The site on this DUF6878 domain-containing protein from Sphingomonadales poses a mixed chemical problem: a helix exposing greasy side chains lies beside loops that offer acids, backbone groups and aromatic rings. A 68-residue minibinder with two helices has to suit both surfaces.

Target: MTDIQAAMVDFAARQAERAAQADTRLQHLKQALIPQLRQAGIDTVEIRFDGYGDSGAIEEIECRDAAGQALACPEMFVAIVPDGDAAAAGEPKQETLNGALESLGYLALERHHPGWEINDGASGALMIDVGTATFMLECSLRYTGYEEHSTEL

Starting binder: SPRSPDEIEEALRIAREQREAFRAELRRLNAEADPSDRVIRERKETRNEAAFLKWYIEELEEQRRRLQ

Folding the sequences together gives this model.
Amino acid sequence: MTDIQAAMVDFAARQAERAAQADTRLQHLKQALIPQLRQAGIDTVEIRFDGYGDSGAIEEIECRDAAGQALACPEMFVAIVPDGDAAAAGEPKQETLNGALESLGYLALERHHPGWEINDGASGALMIDVGTATFMLECSLRYTGYEEHSTEL
Amino acid sequence: SPRSPDEIEEALRIAREQREAFRAELRRLNAEADPSDRVIRERKETRNEAAFLKWYIEELEEQRRRLQ
């Protein structure tokens, strides 16, 4: 088996493992975030992203209260179980609320739309309704459309 | 198992070539104006493969750094 064939076989096997790990991490983040968002009086969160040409980022995180007024993302901490086997026996580490929200956005994109930033890329947002604990990833993957015209001169 | 420096360089060359092939295929699939379910599925699969190879290339680059 060539090195490229071995990489392709490993890709398939690792994909299932990565998906399961990502799903577990997503559930942990959701469970850690909701109480802190409620305590801060945040009703909705919008985590906006944009990607193109092999480059992509979370561009903005916008928090709003129940009246729809924008709130600065408060300086709060969220206890996150570290990723990887080197984690100190599952001891939680503290991340900022904003950092945890960024992590959620990237993890959701990598889980559901791997390669979202490639070529024409994508844009969208991860929407959090704190009251219902609903997390919705809205992703628009771009493509090329054509409008054909013919004109006799 | 650990790779020699020559093995890492060859793996990088092959992985980069393959990733560019998937990016080119994704460009072709994304140019479909009215995509069928098959094209939509192939876009997702091709995007996944390119994304994994990006991670794989980064892993190989890290291994190379450790040998220097």

All structures and outcomes here are computed predictions about the interface, not measurements. Each trial edits the best design so far, called the reference. Residues belong to the binder unless marked as the target's.

## Trial 1: position 52

Q: F52, on helix 2, rests against target F11. Might the F52->Q variant bind more poorly?

A: No; it is predicted to bind better and becomes the reference. Glutamine only grazes target F11 and Q15, but W55 now meets target E110, and E10 meets target I4. Other contacts lapse, so the cause is unclear.

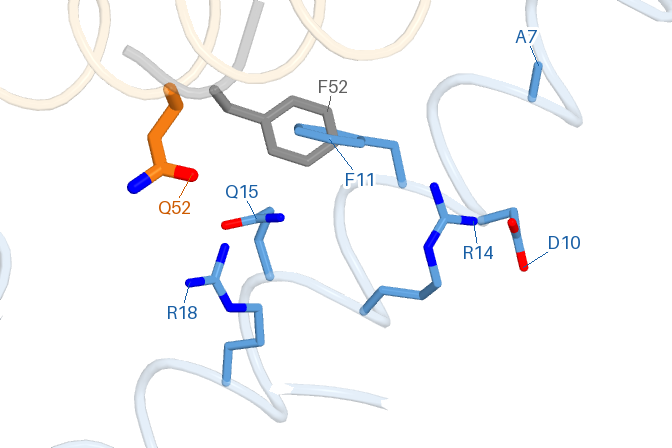
F52->Q near target F11 and Q15, with the old side chain gray, the new one orange and target residues blue. These views use one predicted model apiece and draw its polar contacts as dashes; the text counts only contacts that most of the models share.

## Trial 2: positions 23 and 59

Q: R23 touches target I118 and hydrogen-bonds to target N119; E59 touches target F11 and forms a salt bridge with target R14. Do R23->F and E59->Q compromise binding?

A: Yes, severely in the prediction. No reliable complex emerges. Phenylalanine lacks arginine's polar end and glutamine lacks glutamate's charge, so either edit could be responsible.

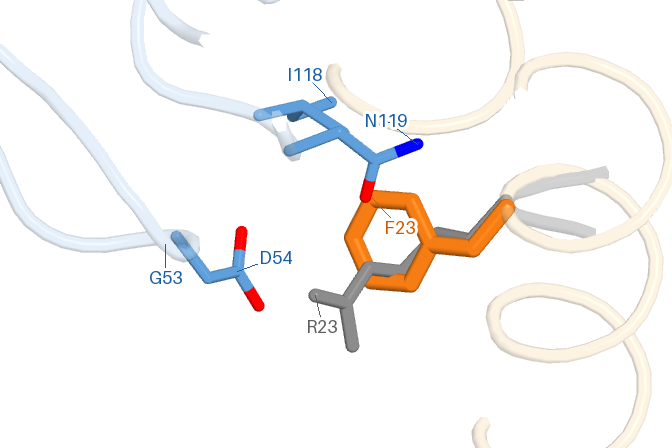
R23->F, laid onto the reference's pose, near target D54, I118 and N119.

## Trial 3: position 51

Q: A51, on helix 2, sits against target P114. Could A51->N give a tighter hold?

A: No, a far looser hold is predicted, with no dependable placement of the binder. The larger, polar asparagine probably fits badly where a methyl group meets the proline ring.

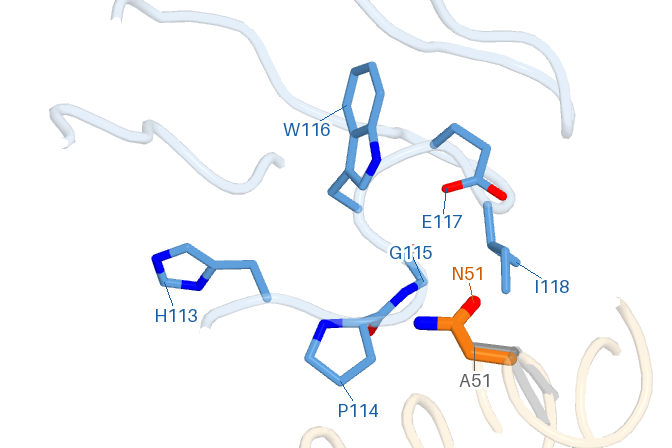
A51->N, overlaid on the reference's pose, near target P114 and G115.

## Trial 4: positions 3 and 59

Q: R3, in a loop, grazes target A7, while E59 pairs with target R14. Do R3->L and E59->Q make the binder stickier?

A: No, it is computed to be much less sticky, and its placement is uncertain. E59->Q also features in trial 2, which suggests that its salt bridge matters, though neither trial isolates the edit.

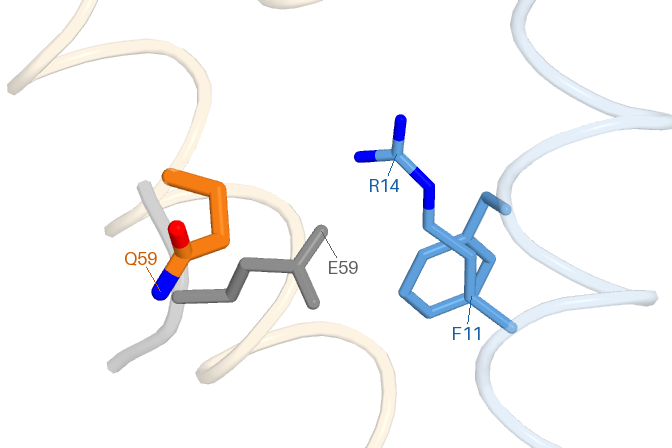
E59->Q beside target F11 and R14.

## Trial 5: positions 3 and 23

Q: R3 skims target A7, and R23, on helix 1, engages target I118 and N119. Are R3->L and R23->K worth making?

A: Probably, yes. A large gain is predicted, and both enter the reference. L3 lies against target D3, I4 and A7. K23 keeps the target I118 contact and the backbone hydrogen bond to target N119, and forms a salt bridge with target D54. Nonpolar packing and charge pairing may both contribute.

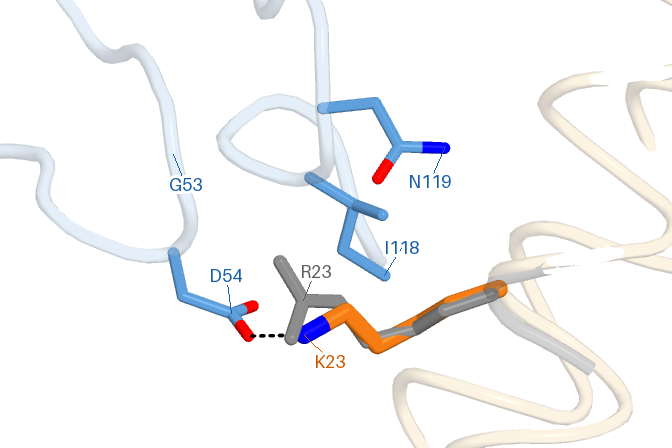
R23->K near target D54, I118 and N119.

## Trial 6: positions 3 and 55

Q: L3 covers target D3, I4 and A7, and W55 leans on target E110. Might L3->R with W55->N weaken binding?

A: Yes, much poorer binding is expected. R3 only brushes target A7, and N55 meets target F11 instead of target E110. Both edits give up hydrophobic surface, a likely cost that cannot be divided between them.

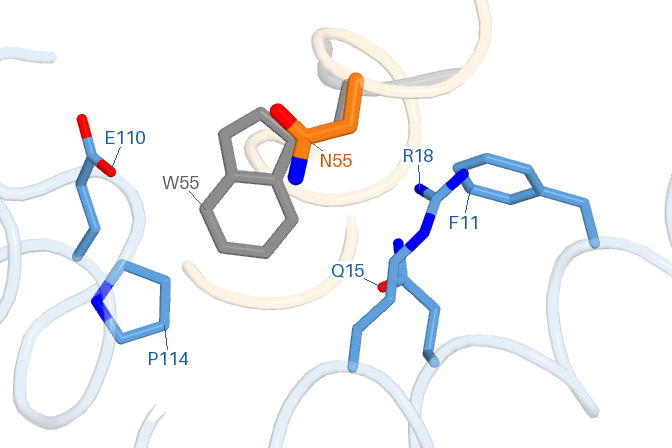
W55->N near target F11, E110 and P114.

## Trial 7: positions 11 and 54

Q: A11 touches target I4; K54 hydrogen-bonds to the backbone of target D54 and pairs with target E117. Do A11->M and K54->I compromise binding?

A: Yes, the predicted loss is large, and no trustworthy arrangement appears. Isoleucine cannot make lysine's polar links, and methionine may crowd the target helix.

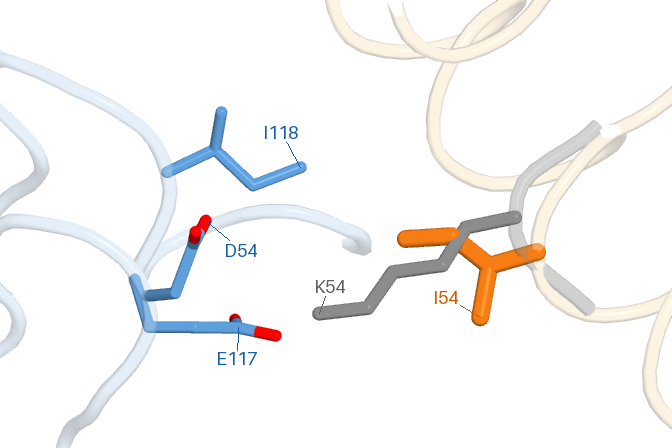
K54->I near target D54, E117 and I118.

## Trial 8: positions 11 and 47

Q: A11 meets target I4, while R47 stretches over target P114, G115 and L141. Could A11->L and R47->T tighten the hold?

A: No, the modelled hold is far looser. The short threonine reaches only target G115. L11 still touches target I4, but L3 loses its packing on that helix. Lost reach at 47 and added bulk at 11 are both plausible causes.

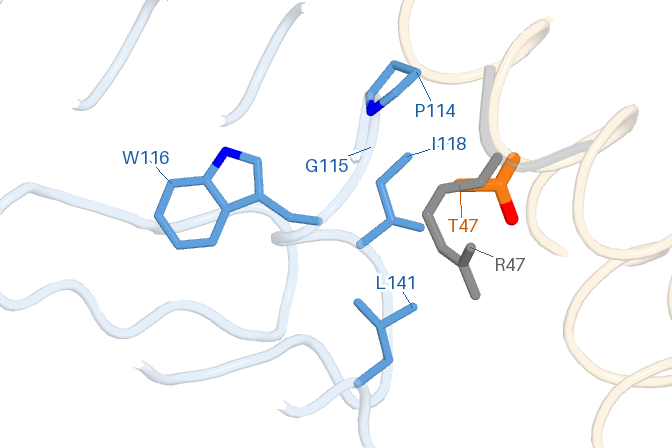
R47->T near target P114, G115 and L141.

## Trial 9: position 43

Q: R43, on helix 2, lies against target Y143. Does R43->E make the binder stickier?

A: No, it is predicted to be about equally sticky, so the reference stays. E43 finds no steady partner. A few contacts fade elsewhere, while R47 gains a hydrogen bond to the backbone of target G115. Tolerance of a charge reversal suggests that position 43 contributes little.

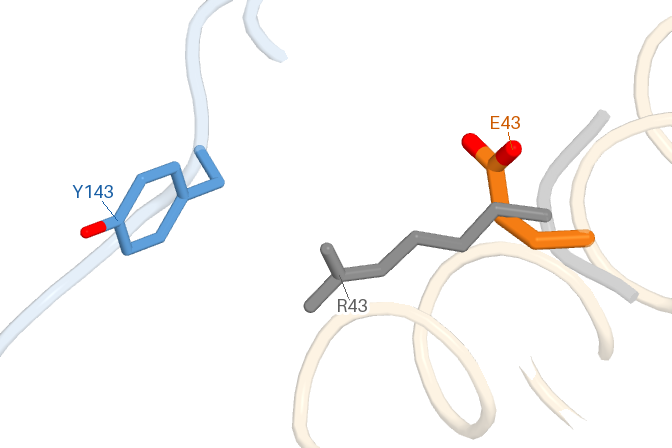
R43->E beside target Y143.

## Trial 10: positions 23 and 47

Q: K23 engages target D54, I118 and N119, and R47 spans target P114, G115 and L141. Is K23->H with R47->N worthwhile?

A: Probably not; binding is predicted to fall sharply, and the binder cannot be placed reliably. Both edits replace long, positive side chains with shorter, largely neutral ones, which probably suit these acidic loops less well.

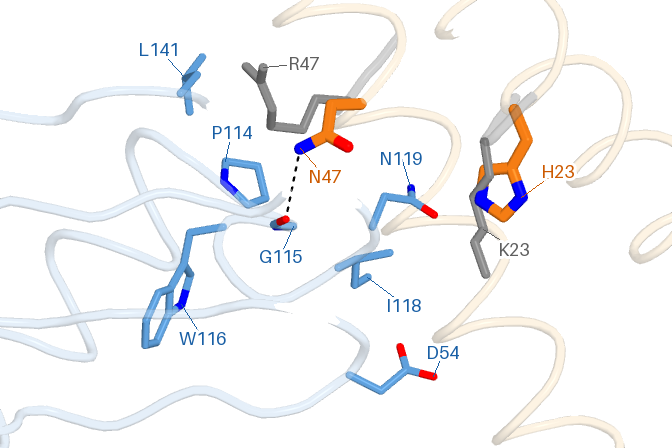
R47->N and K23->H near target D54, P114, N119 and L141.

## Trial 11: position 7

Q: E7 touches target I4 and sits near the like charge of target D3. Might the E7->Y variant bind more poorly?

A: Yes, poorer binding is expected. Tyrosine removes the repulsion and contacts target D3 and I4, but L3 loses its packing there and on target A7. The ring may displace leucine from their shared patch.

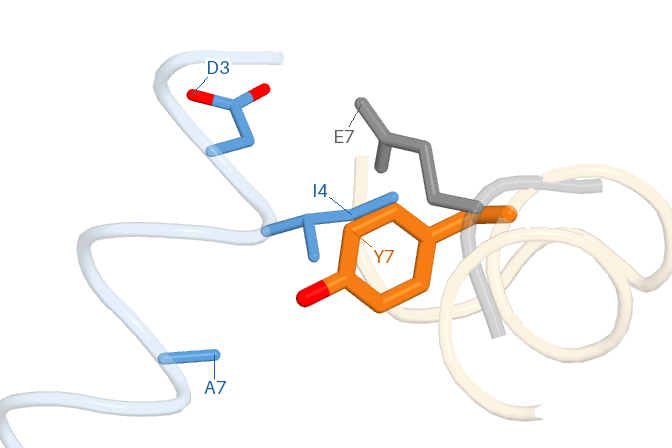
E7->Y near target D3, I4 and A7.

## Trial 12: positions 47 and 54

Q: R47 covers target P114, G115 and L141, while K54 links to target D54 and E117. Do R47->W and K54->R compromise binding?

A: Yes, a steep drop is predicted, with no convincing complex. Tryptophan may be too bulky here, or arginine may miss lysine's geometry despite keeping its charge.

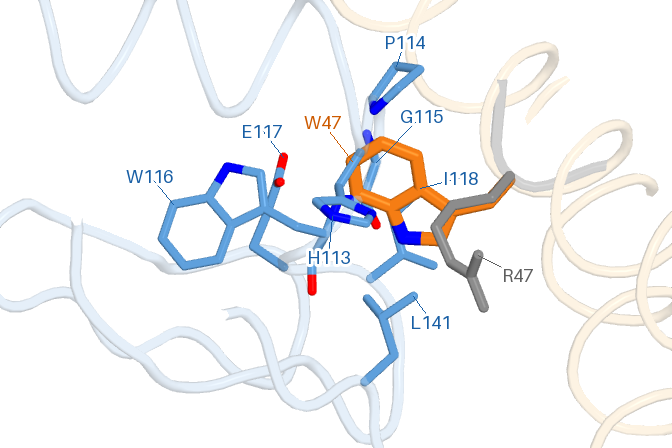
R47->W, laid onto the reference's pose, near target P114, G115 and L141.

## Trial 13: positions 31 and 56

Q: A31 touches target Y146, and Y56 rests on target M8 and F11. Could A31->W and Y56->I give a tighter hold?

A: No, a looser one is predicted. W31 adds target T144, and I56 keeps tyrosine's partners, while contacts elsewhere come and go. They do not clearly explain the decline, though isoleucine may fill the space less well than a ring.

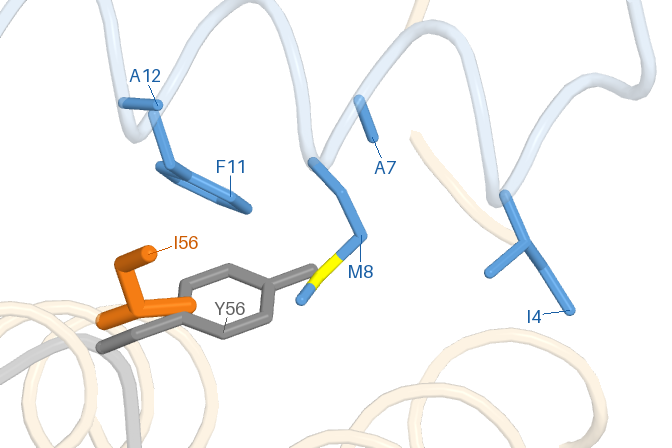
Y56->I near target M8 and F11.

## Trial 14: positions 43 and 52

Q: R43 contacts target Y143, and Q52 only skims target F11 and Q15. Do R43->V and Q52->F make the binder stickier?

A: Yes, it is predicted to be stickier, and both edits join the reference. V43 has no lasting target contact, while F52 nestles against target F11, A12 and Q15. W55 gains target F11 and R27 hydrogen-bonds to target N119, although packing on target I118 is lost. The ring may help, but glutamine fares better in trial 1, so any benefit seems to depend on the other edits.

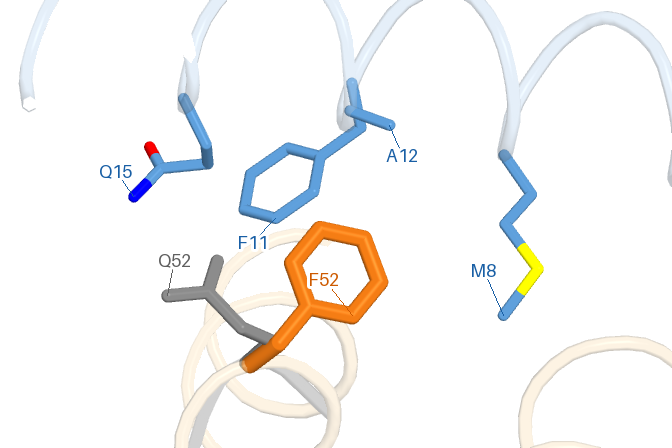
Q52->F near target F11, A12 and Q15.

## Trial 15: positions 7 and 56

Q: E7 meets target I4 near target D3, and Y56 covers target M8 and F11. Are E7->M and Y56->L worth it?

A: Probably not; a large fall in binding is predicted. L56 keeps the same partners. M7 contacts target D3 and I4, but L3 loses the former and A11 the latter. Crowding near L3, as in trial 11, or loss of the ring, as in trial 13, could account for it.

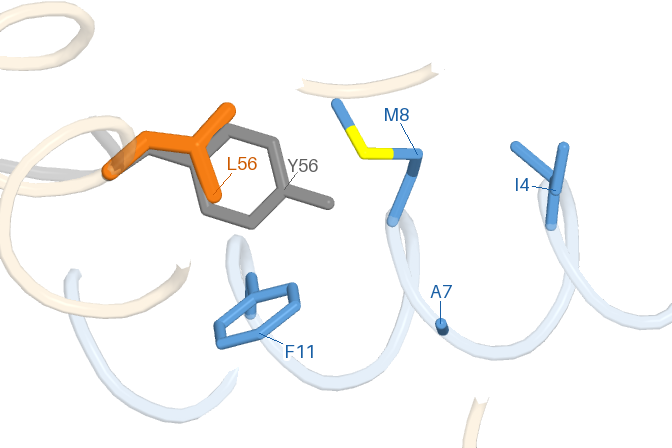
Y56->L near target M8 and F11.

## Trial 16: position 10

Q: E10, on helix 1, touches target I4. Might the E10->R variant bind more poorly?

A: Yes, weaker binding is expected. R10 still touches target I4, and R47 regains target L141, so the contacts leave this result unexplained.

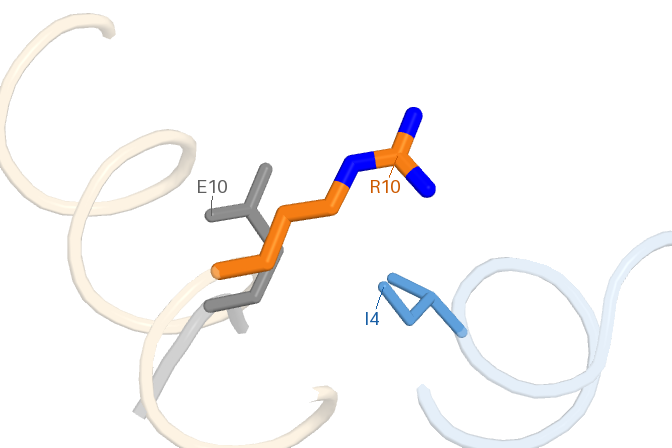
E10->R beside target I4.

## What the target wants

The best design is that of trial 14, predicted to bind far better than the start. It carries R3->L, R23->K and R43->V, with position 52 back at phenylalanine.

Final binder: SPLSPDEIEEALRIAREQREAFKAELRRLNAEADPSDRVIREVKETRNEAAFLKWYIEELEEQRRRLQ

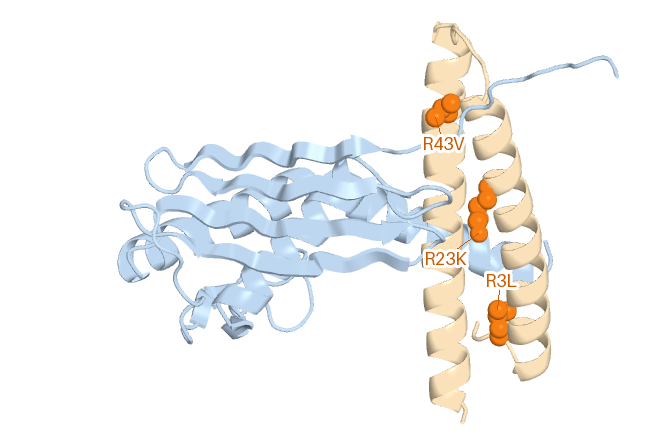
The final complex, with the target pale blue, the binder pale orange and side chains that differ from the start as orange spheres.

Along the target's helix, the predictions favor leucine at 3 against target I4 and A7, aromatic W55 and Y56 around target F11, and an acid at 59 facing target R14. At the target's loops, they favor lysines at 23 and 54 for target D54 and E117, a long arginine at 47, and a small alanine at 51 against target P114. Many of these preferences rest on paired edits. Position 43 appears permissive, and the choice at 52 depends on context.

The predictions argue against enlarging A51, adding bulky nonpolar groups at 7 or 11, reversing the charge at 10, and removing the charges at 23, 47, 54 or 59.